The starting design was a nanobody of 122 residues, modelled against NAD(P)H-hydrate epimerase from Eubacteriales. All structures and outcomes described here were computed rather than measured.

Target sequence: MELYEKETITCEEMKQLEKMAASKGLSTYEMMENAGTEAAKIILGKCPEAIRNPRAVVFCGKGNNGGDGLVVARKLNEAGWATVVVLVEGNPATEDAKKNYDLIKDKLEILDRREVPASGGFDIVVDAIYGTGFHGELREAGKAAVEAINKMGYQKAIVFAMDIPSGISGDDTGRDEPKNCVTADYTITFHSKKPVHDNPRMTDLIGNVIVVNIGIKEILKETNYE

Starting nanobody: QVQLQESGGGLVQPGGSLRLSCAASGFTFNNHTMSWVRQAPGEGREWVSAIRLGTNGTYYADSVKGRFTIARDNVKNTLYLLMDSLKSDDTAVYYCARYDKEFRYRERFLIWGQGTQVTVSS

Predicted structure:
């Protein structure tokens, strides 16, 4: 079975597939566009019909998970939602995330971590702080953002995690729950599940897992049959 | 069958204290986030506090932070809410609720008890 066909892959294997897809012409920028586009479709579809004018807040890290979040924010805004971005650890640090930040920086309200509005003001919260690259413990800005997200969720908001709830390692399924992590209603992961998504001890933290296609299977399948 | 039963409510003077209890059965108590929700007369339900599974991380609404304390006893399968410095605005029916991912939007704490009345009146 080819790596790109596996239903569950490690975070390192996901990194390998991204490199392989990029080498075959599916750029990392295109993968980010696809990830955010597909995630936004899920988020739009899960919003209750009773909410006439949804307000969303997207918490973005400075890496590529944050870049995926910036695409989500753009797509939600284009769909007519009032959408706010919180830059948890400052401005985007990667080229792809910078490009996506530039697309929205003059169109959406952008806040830093100290400017987060009262927890009751949002219907939708998106955790785009950390994904497959996360290891160790959250830094102070990440801890504060996770606290805010969880409070919003317990109060009223529907919480979506991009890839993996921030504060959880995608490969580490230890017996104890991480103390500082997001509690998500939905986790939207890309291409394949990671081991944490199937850990029964994490079910209430991870919520419902939705796997979306970002083009990796197609580009690698095509080049295999040439 | 999941059951949650609240107790410990009553009439108290402003500035007073009460301790609410919630006896839980029918599920693995320590594997779930538990919360308190209240409903004042003529109002919708208001989230009060949550305590996370396993690690006992605690969360509070701004209206009660510093005055209320949530706790759990995983041996007795009991959730607690210690309420200090009570105000008339705290008058409500208080419900123990289990966080549950199977749900309807905005009501994911849908497994709850029958409630216990707290009345703060001079």
């Amino acid at each position: 079975m080819e790596l790109y066909e596996k239903e569950t892959i490690t975070c390192e294997e996901m990194k390998q597939l991204e490199k392989m897809a990029a080498s075959k012409g599916l750029s990392t920028y295109e993968m980010m566009e696809n990830a955010g586009t597909e995630a936004a479709k899920i988020i739009l579809g899960k919003c209750p019909e009773a909410i006439r004018n949804p307000r969303a807040v997207v918490f973005c890290g400075k890496g590529n998970n944050g870049g995926d979040g910036l695409v989500v924010a753009r797509k939600l805004n284009e769909a007519g939602w009032a959408t706010v971005v919180v830059l948890v650890e400052g401005n985007p640090a990667t080229e792809d995330a910078k490009k996506n930040y530039d697309l929205i920086k003059d169109k959406l309200e952008i806040l830093d971590r100290r400017e987060v509005p009262a927890s009751g003001g949002f219907d939708i919260v998106v955790d785009a702080i950390y994904g497959t690259g996360f290891h160790g413990e959250l830094r102070e800005a990440g801890k504060a953002a996770v606290e805010a997200i969880n409070k919003m969720g317990y109060q009223k908001a529907i919480v979506f995690a991009m890839d993996i709830p921030s504060g959880i390692s995608g490969d580490d399924t230890g017996r104890d729950e991480p103390k500082n992590c997001v509690t998500a209603d939905y986790t939207i992961t890309f291409h394949s599940k990671k081991p944490v998504h199937d850990n029964p001890r994490m079910t209430d933290l991870i919520g419902n897992v939705i796997v979306v296609n970002i083009g990796i299977k197609e580009i690698l399948k095509e080049t295999n049959y040439e | 069958q999941v059951q949650l039963q609240e107790s410990g409510g009553g009439l108290v003077q402003p500035g007073g204290s009460l301790r609410l209890s919630c006896a839980a059965s029918g599920f693995t108590f320590n594997n779930h986030t538990m919360s308190w929700v209240r409903q004042a007369p003529g109002e919708g339900r208001e989230w009060v506090s949550a305590i996370r599974l396993g690690t006992n991380g605690t969360y509070y609404a701004d209206s009660v932070k510093g005055r209320f304390t949530i706790a759990r006893d995983n041996v007795k399968n009991t959730l607690y809410l210690l309420m200090d410095s009570l105000k008339s605005d705290d008058t409500a029916v208080y419900y123990c609720a289990r966080y549950d991912k199977e749900f309807r939007y905005r009501e994911r704490f849908l497994i709850w008890g029958q409630g216990t009345q707290v009345t703060v009146s001079s």

Numbering runs sequentially along each chain and follows no antibody scheme. The nanobody gathered Thr33, Trp47, Ala50 and Tyr59 around the target's Tyr154, while its framework Asp62 formed a salt bridge with target Lys151. From CDR2, Arg52 hydrogen-bonded to the backbone of a target loop at Pro178 and Lys179. From CDR3, Tyr99 and Arg108 converged on target Asp185. Each candidate was made from the running best and compared with it.

The first candidate was His32Leu+Tyr99Ser. In CDR1, His32 had grazed target Asp204, while Tyr99 had rested against target Thr183 and hydrogen-bonded to Asp185. The candidate ranked lower. Leu32 kept the marginal contact, but Ser99 made no lasting one, and binder Arg52 lost its bond to target Lys179. Removing the tyrosine seemed the likelier cause, although the replacements were not separated.

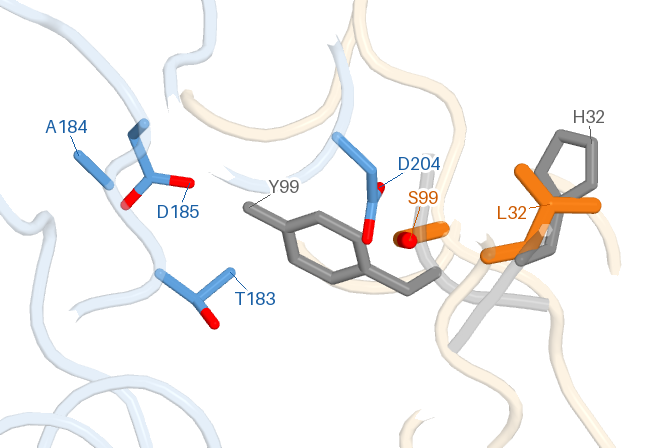
Tyr99Ser and His32Leu, with old side chains in gray, new ones in orange, and target Thr183, Ala184, Asp185 and Asp204 in blue. In every panel, a dashed line is a polar contact in that particular model; the text counts only contacts that most of the models share.

Ala50Asp+Leu53Ile altered two CDR2 residues that had touched target Tyr154 and Leu205, respectively. Predicted affinity fell sharply, and the nanobody could not be placed reliably. Burying a carboxylate against an aromatic ring was a plausible cost, though a contribution from Ile53 could not be excluded.

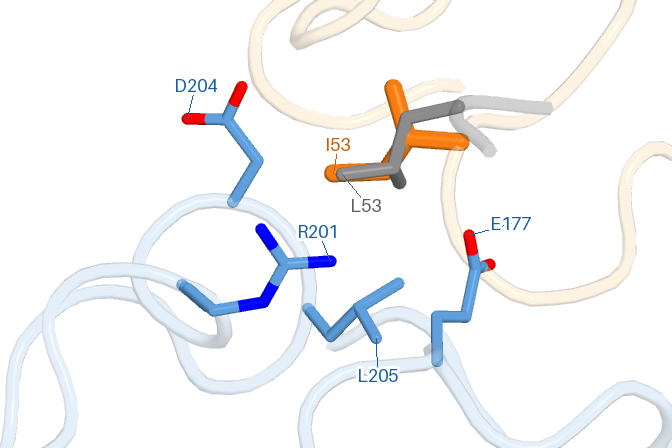
Leu53Ile laid onto the earlier pose, near target Glu177, Arg201, Asp204 and Leu205.

Thr55Ala+Tyr99Gly shortened a CDR2 threonine that had brushed target Glu177 and Pro178, and removed the side chain that had met Thr183 and Asp185. The calculation disfavored it. Neither new residue held on to the target, and new hydrogen bonds from binder Thr33 to target Asp204 apparently did not make up the loss.

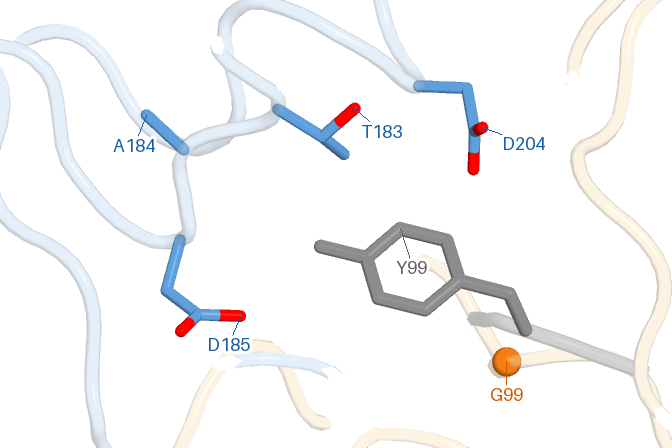
Tyr99Gly beside target Thr183, Ala184, Asp185 and Asp204.

Tyr59Lys replaced a CDR2 ring that had lain against target Glu147, Asn150 and Tyr154, with a hydrogen bond to Asn150. This candidate was predicted to bind far more weakly and gave no trustworthy pose. A flexible lysine probably could not cover the helical surface as the flat ring had, and it may have been repelled by target Lys151.

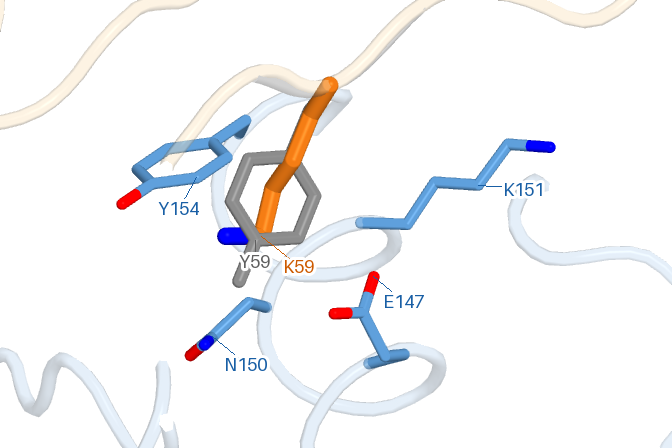
Tyr59Lys laid onto the earlier pose, with target Glu147, Asn150, Lys151 and Tyr154.

In CDR3, Tyr105Arg+Arg106Lys changed a tyrosine that had contacted target Pro48 and Ile158, and an arginine with no regular partner. The ranking was essentially unchanged. Arg105 lost the tyrosine's contacts, Lys106 just reached target Pro48, and binder His32 gained a hydrogen bond to target Asp204. The tyrosine's packing thus appeared modest in value or easily offset. The pair was not retained.

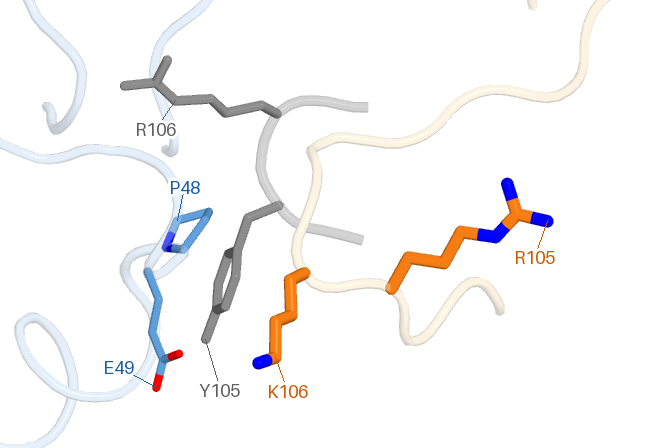
Tyr105Arg+Arg106Lys near target Pro48 and Glu49, with the old binder laid onto the new pose.

Leu53Ser put a small polar residue where CDR2 had leaned on target Leu205. Predicted affinity stayed about level. Ser53 hydrogen-bonded to target Asp204, and binder Phe103 settled against target Ile158, suggesting an even trade for the lost hydrophobic contact. The running best kept its leucine.

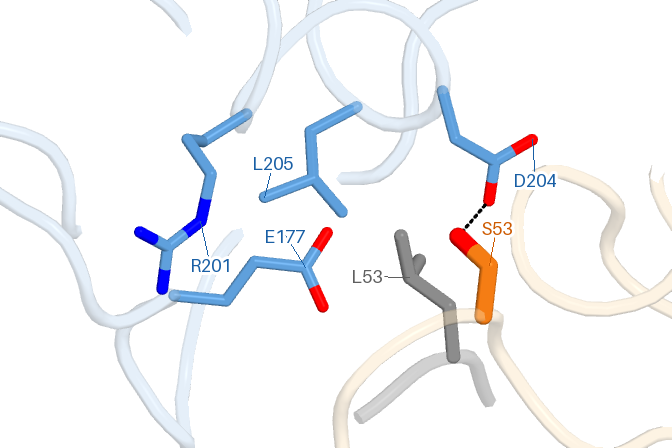
Leu53Ser among target Glu177, Arg201, Asp204 and Leu205.

Lys101Asn exchanged a CDR3 lysine that had sat against target Gly207. The calculation showed no real preference, and the starting design remained the running best. Asn101 preserved that contact and bonded to the target backbone at Ala184 and Asp204, while binder Phe103 met target Ile158. The added hydrogen bonds may only have repaid the cost of taking polar groups out of water.

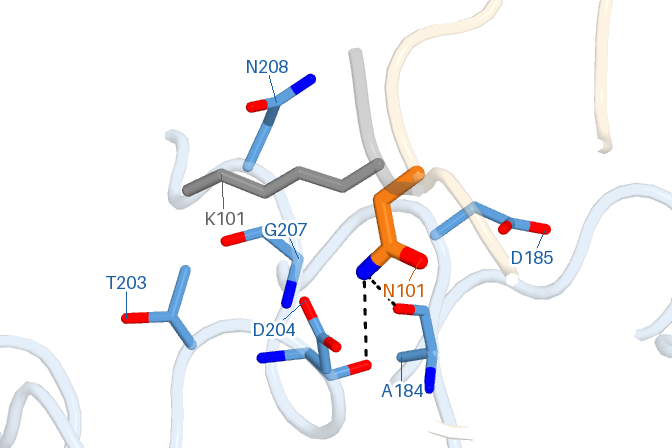
Lys101Asn with target Ala184, Asp185, Asp204 and Gly207.

Tyr99Leu+Arg108Phe removed both CDR3 partners of target Asp185. Tyr99 had also touched Thr183, and Arg108 had bonded to the target backbone at Gly153 and Ala157. The candidate ranked far lower, with no dependable binding mode. Hydrophobic side chains presumably left the carboxylate and backbone carbonyls unsatisfied, but the damage could not be apportioned between them.

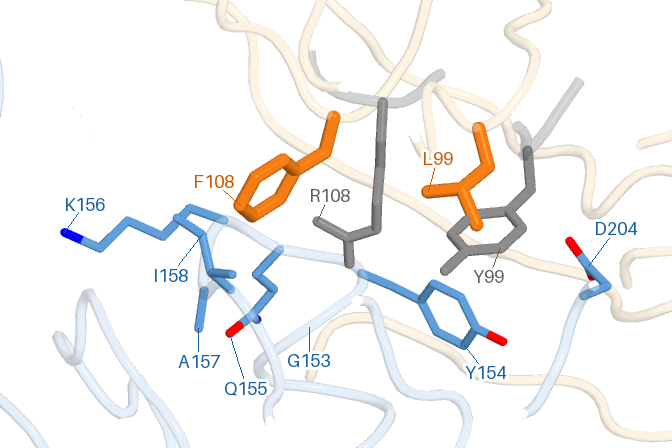
Arg108Phe and Tyr99Leu with target Gly153 through Ile158 and Asp204.

Tyr105Pro returned to the CDR3 ring that had rested on target Pro48 and Ile158. Predicted affinity rose, and this candidate became the running best. Pro105 fitted against target Ile158 and Tyr186. Binder Arg104 gained hydrogen bonds to the backbone of target Ala184 and Asp204, and binder Arg52 gained one to target Thr183. Because proline restricts the backbone, it may have held the loop in a shape that presented Arg104 to the target.

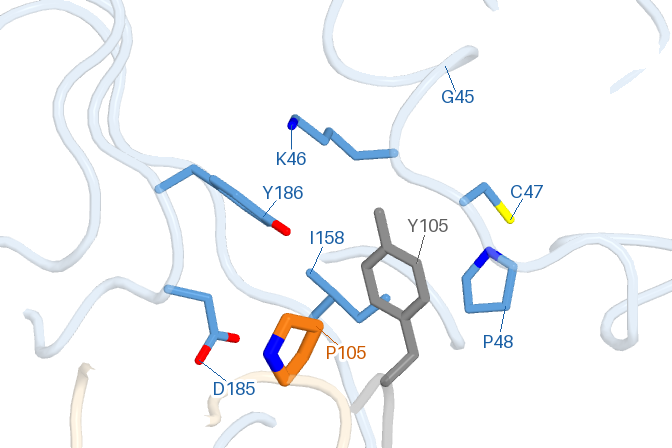
Tyr105Pro near target Pro48, Ile158, Asp185 and Tyr186.

On this background, Arg52Asp reversed the charge of a CDR2 residue that had bonded to target Tyr154 and Thr183 and to the backbone of Lys179 and Cys181. It was strongly disfavored by the calculation, and no convincing pose emerged. Aspartate likely failed because it is short, cannot donate those hydrogen bonds, and would face a region bearing acidic residues.

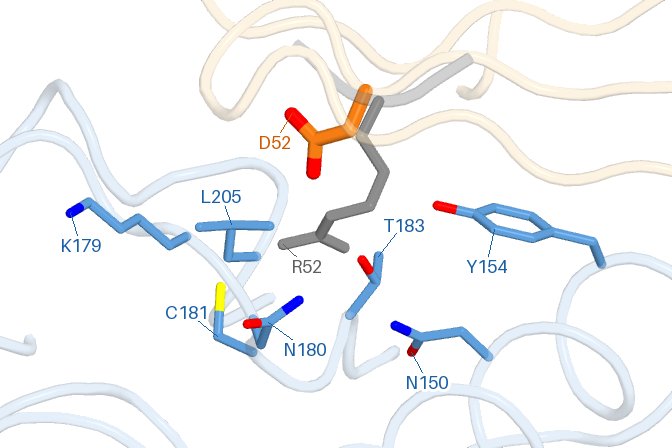
Arg52Asp with target Tyr154, Lys179, Cys181 and Thr183.

Tyr99Phe took the hydroxyl from a CDR3 ring that now lay against target Tyr154 and Thr183. The candidate ranked lower. Phe99 kept both contacts. Elsewhere, binder Leu53 and Thr55 reached target Asp204 and Glu177, respectively, and binder Lys101 left target Thr203. These changes did not readily explain the decline.

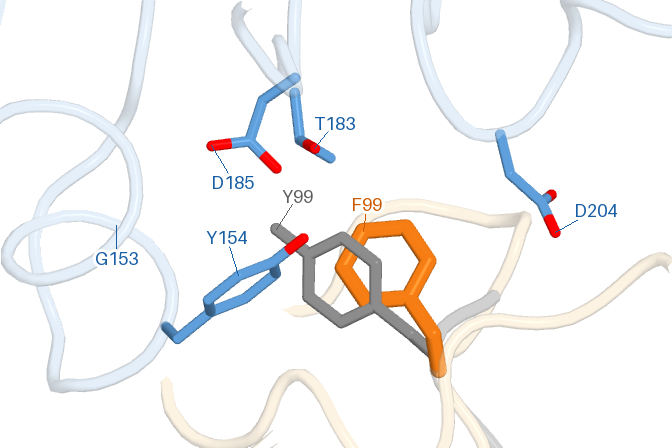
Tyr99Phe beside target Tyr154, Thr183 and Asp185.

Pro105Leu replaced the CDR3 proline seated on target Ile158 and Tyr186. Binding was predicted to weaken. Leu105 touched target Pro48 instead, binder Arg52 and Tyr99 lost target Thr183, and binder Arg104 lost its bond to target Ala184. This suggested that proline had contributed loop shape, which hydrophobic bulk could not supply.

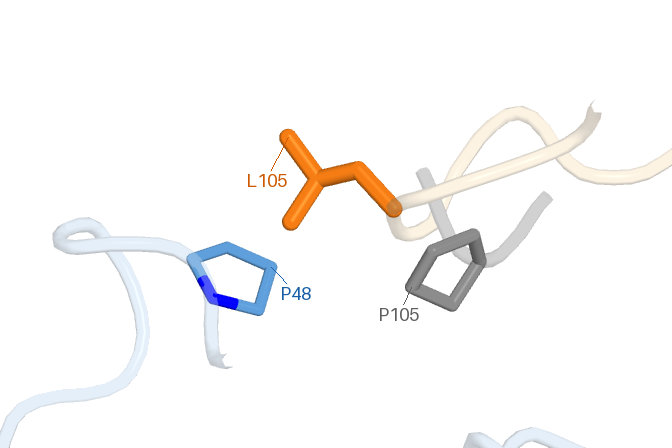
Pro105Leu and target Pro48, with the old binder laid onto the new pose.

Arg104Tyr+Arg108His exchanged two CDR3 arginines. The former had paired with target Asp185 and bonded to the backbone of Ala184 and Asp204, and the latter had bonded to the target backbone at Gly153, Lys156 and Ala157. Predicted affinity fell. Tyr104 lay against target Pro48, His108 found no stable partner, and binder Tyr99, Lys101 and Pro105 each lost packing. Together, the arginines had probably fastened the loop to the target.

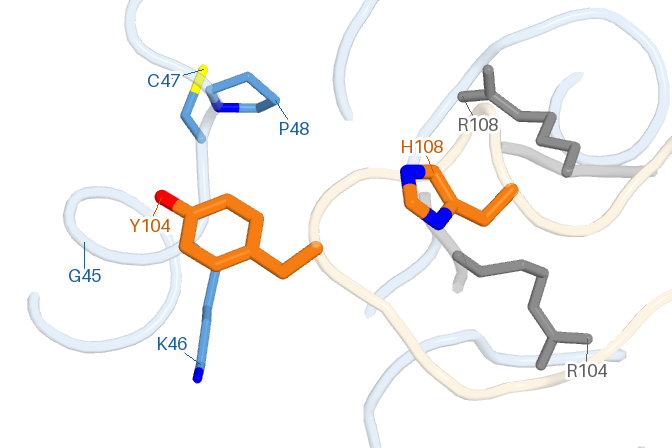
Arg104Tyr+Arg108His near target Gly45 through Pro48, with the old binder laid onto the new pose.

Arg104Lys conserved the charge of the residue that had engaged target Ala184, Asp185 and Asp204. The calculation disfavored this replacement. Lys104 made no persistent contact, although binder Tyr99 gained a hydrogen bond to target Asp185 and binder Lys101 a salt bridge to target Asp204. Charge alone seemed insufficient, perhaps because arginine's broad guanidinium group can bridge several acceptors at once.

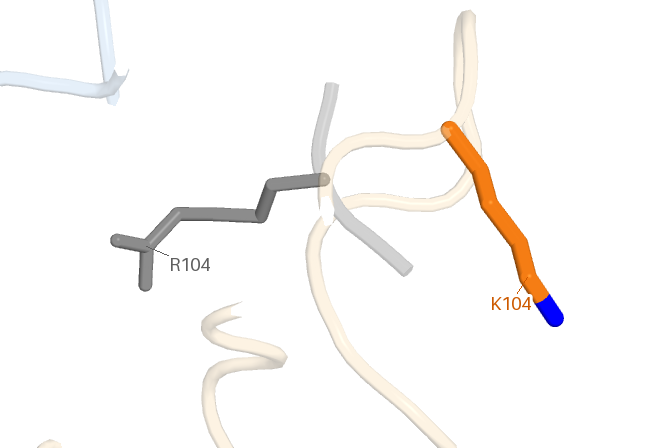
Arg104Lys, with the old binder laid onto the new pose and no target residue close enough to draw.

Gly54Arg+Tyr99Phe added a side chain at a CDR2 position with no consistent target contact, and again modified the ring touching target Tyr154 and Thr183. The candidate was predicted to bind more tightly and became the running best. Arg54 formed salt bridges with target Asp176 and Glu177, binder Arg52 traded its bond to target Thr183 for a salt bridge with Glu177, and Phe99 kept its packing. Like charges also drew close, with binder Arg54 near target Arg201 and binder Lys65 near target Lys151. Since Tyr99Phe alone had ranked lower on the same background, the gain most likely came from Arg54 pairing with the acidic loop.

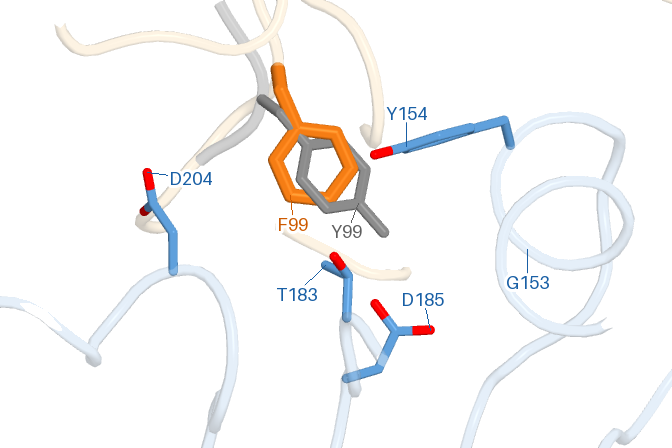
Tyr99Phe in the double replacement, with target Gly153, Tyr154, Thr183, Asp185 and Asp204.

Arg54Lys changed the CDR2 residue that had bridged target Asp176 and Glu177. It ranked lower. Lys54 kept Glu177 and bonded to the backbone of target Arg201, but lost Asp176. The pose shifted, and binder Arg52 and Phe99 lost their contacts with target Cys181 and Thr183, respectively. A single ammonium group appeared less able to hold both carboxylates.

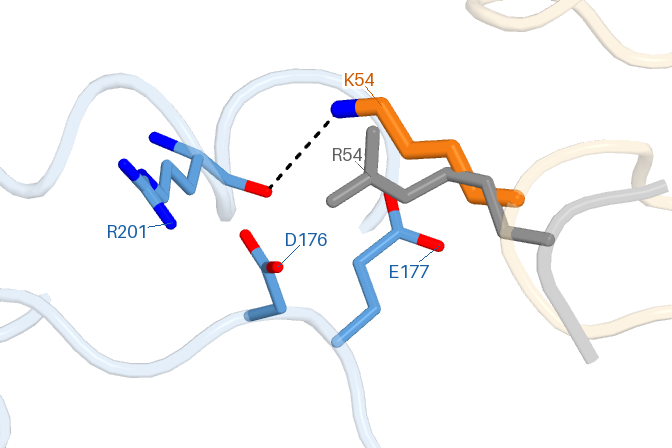
Arg54Lys with target Asp176, Glu177 and Arg201.

The best design overall was therefore Gly54Arg+Tyr99Phe+Tyr105Pro, which had a confidently modelled interface and was predicted to bind far more tightly than the starting nanobody.

Final sequence: QVQLQESGGGLVQPGGSLRLSCAASGFTFNNHTMSWVRQAPGEGREWVSAIRLRTNGTYYADSVKGRFTIARDNVKNTLYLLMDSLKSDDTAVYYCARFDKEFRPRERFLIWGQGTQVTVSS

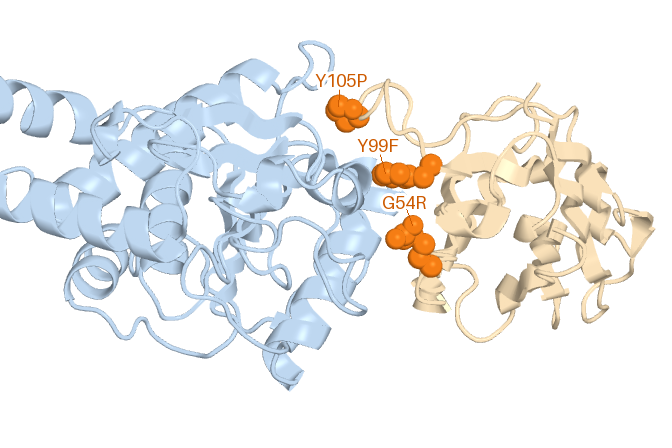
The whole final complex, with the target in pale blue, the binder in pale orange and the side chains that differ from the start as orange spheres.

Taken together, the predictions favored a binder that enclosed target Tyr154 with uncharged residues, including Trp47, a small Ala50, Tyr59 and an aromatic ring at position 99. Tyrosine ranked above phenylalanine at 99 in the only direct comparison, even though phenylalanine was carried forward. Around this core, they favored binder arginines at 52 and 54 for the target loop containing Asp176 and Glu177, and at 104, and probably 108, for target Asp185 and the nearby backbone carbonyls. Proline was preferred at binder position 105, against target Ile158 and Tyr186, while positions 53 and 101 tolerated small polar residues. The calculations argued against lysine at binder positions 54, 59 and 104 and against aspartate at 52. On the weaker evidence of paired replacements, they also disfavored aspartate at 50, loss of the ring at 99 and loss of the arginine at 108.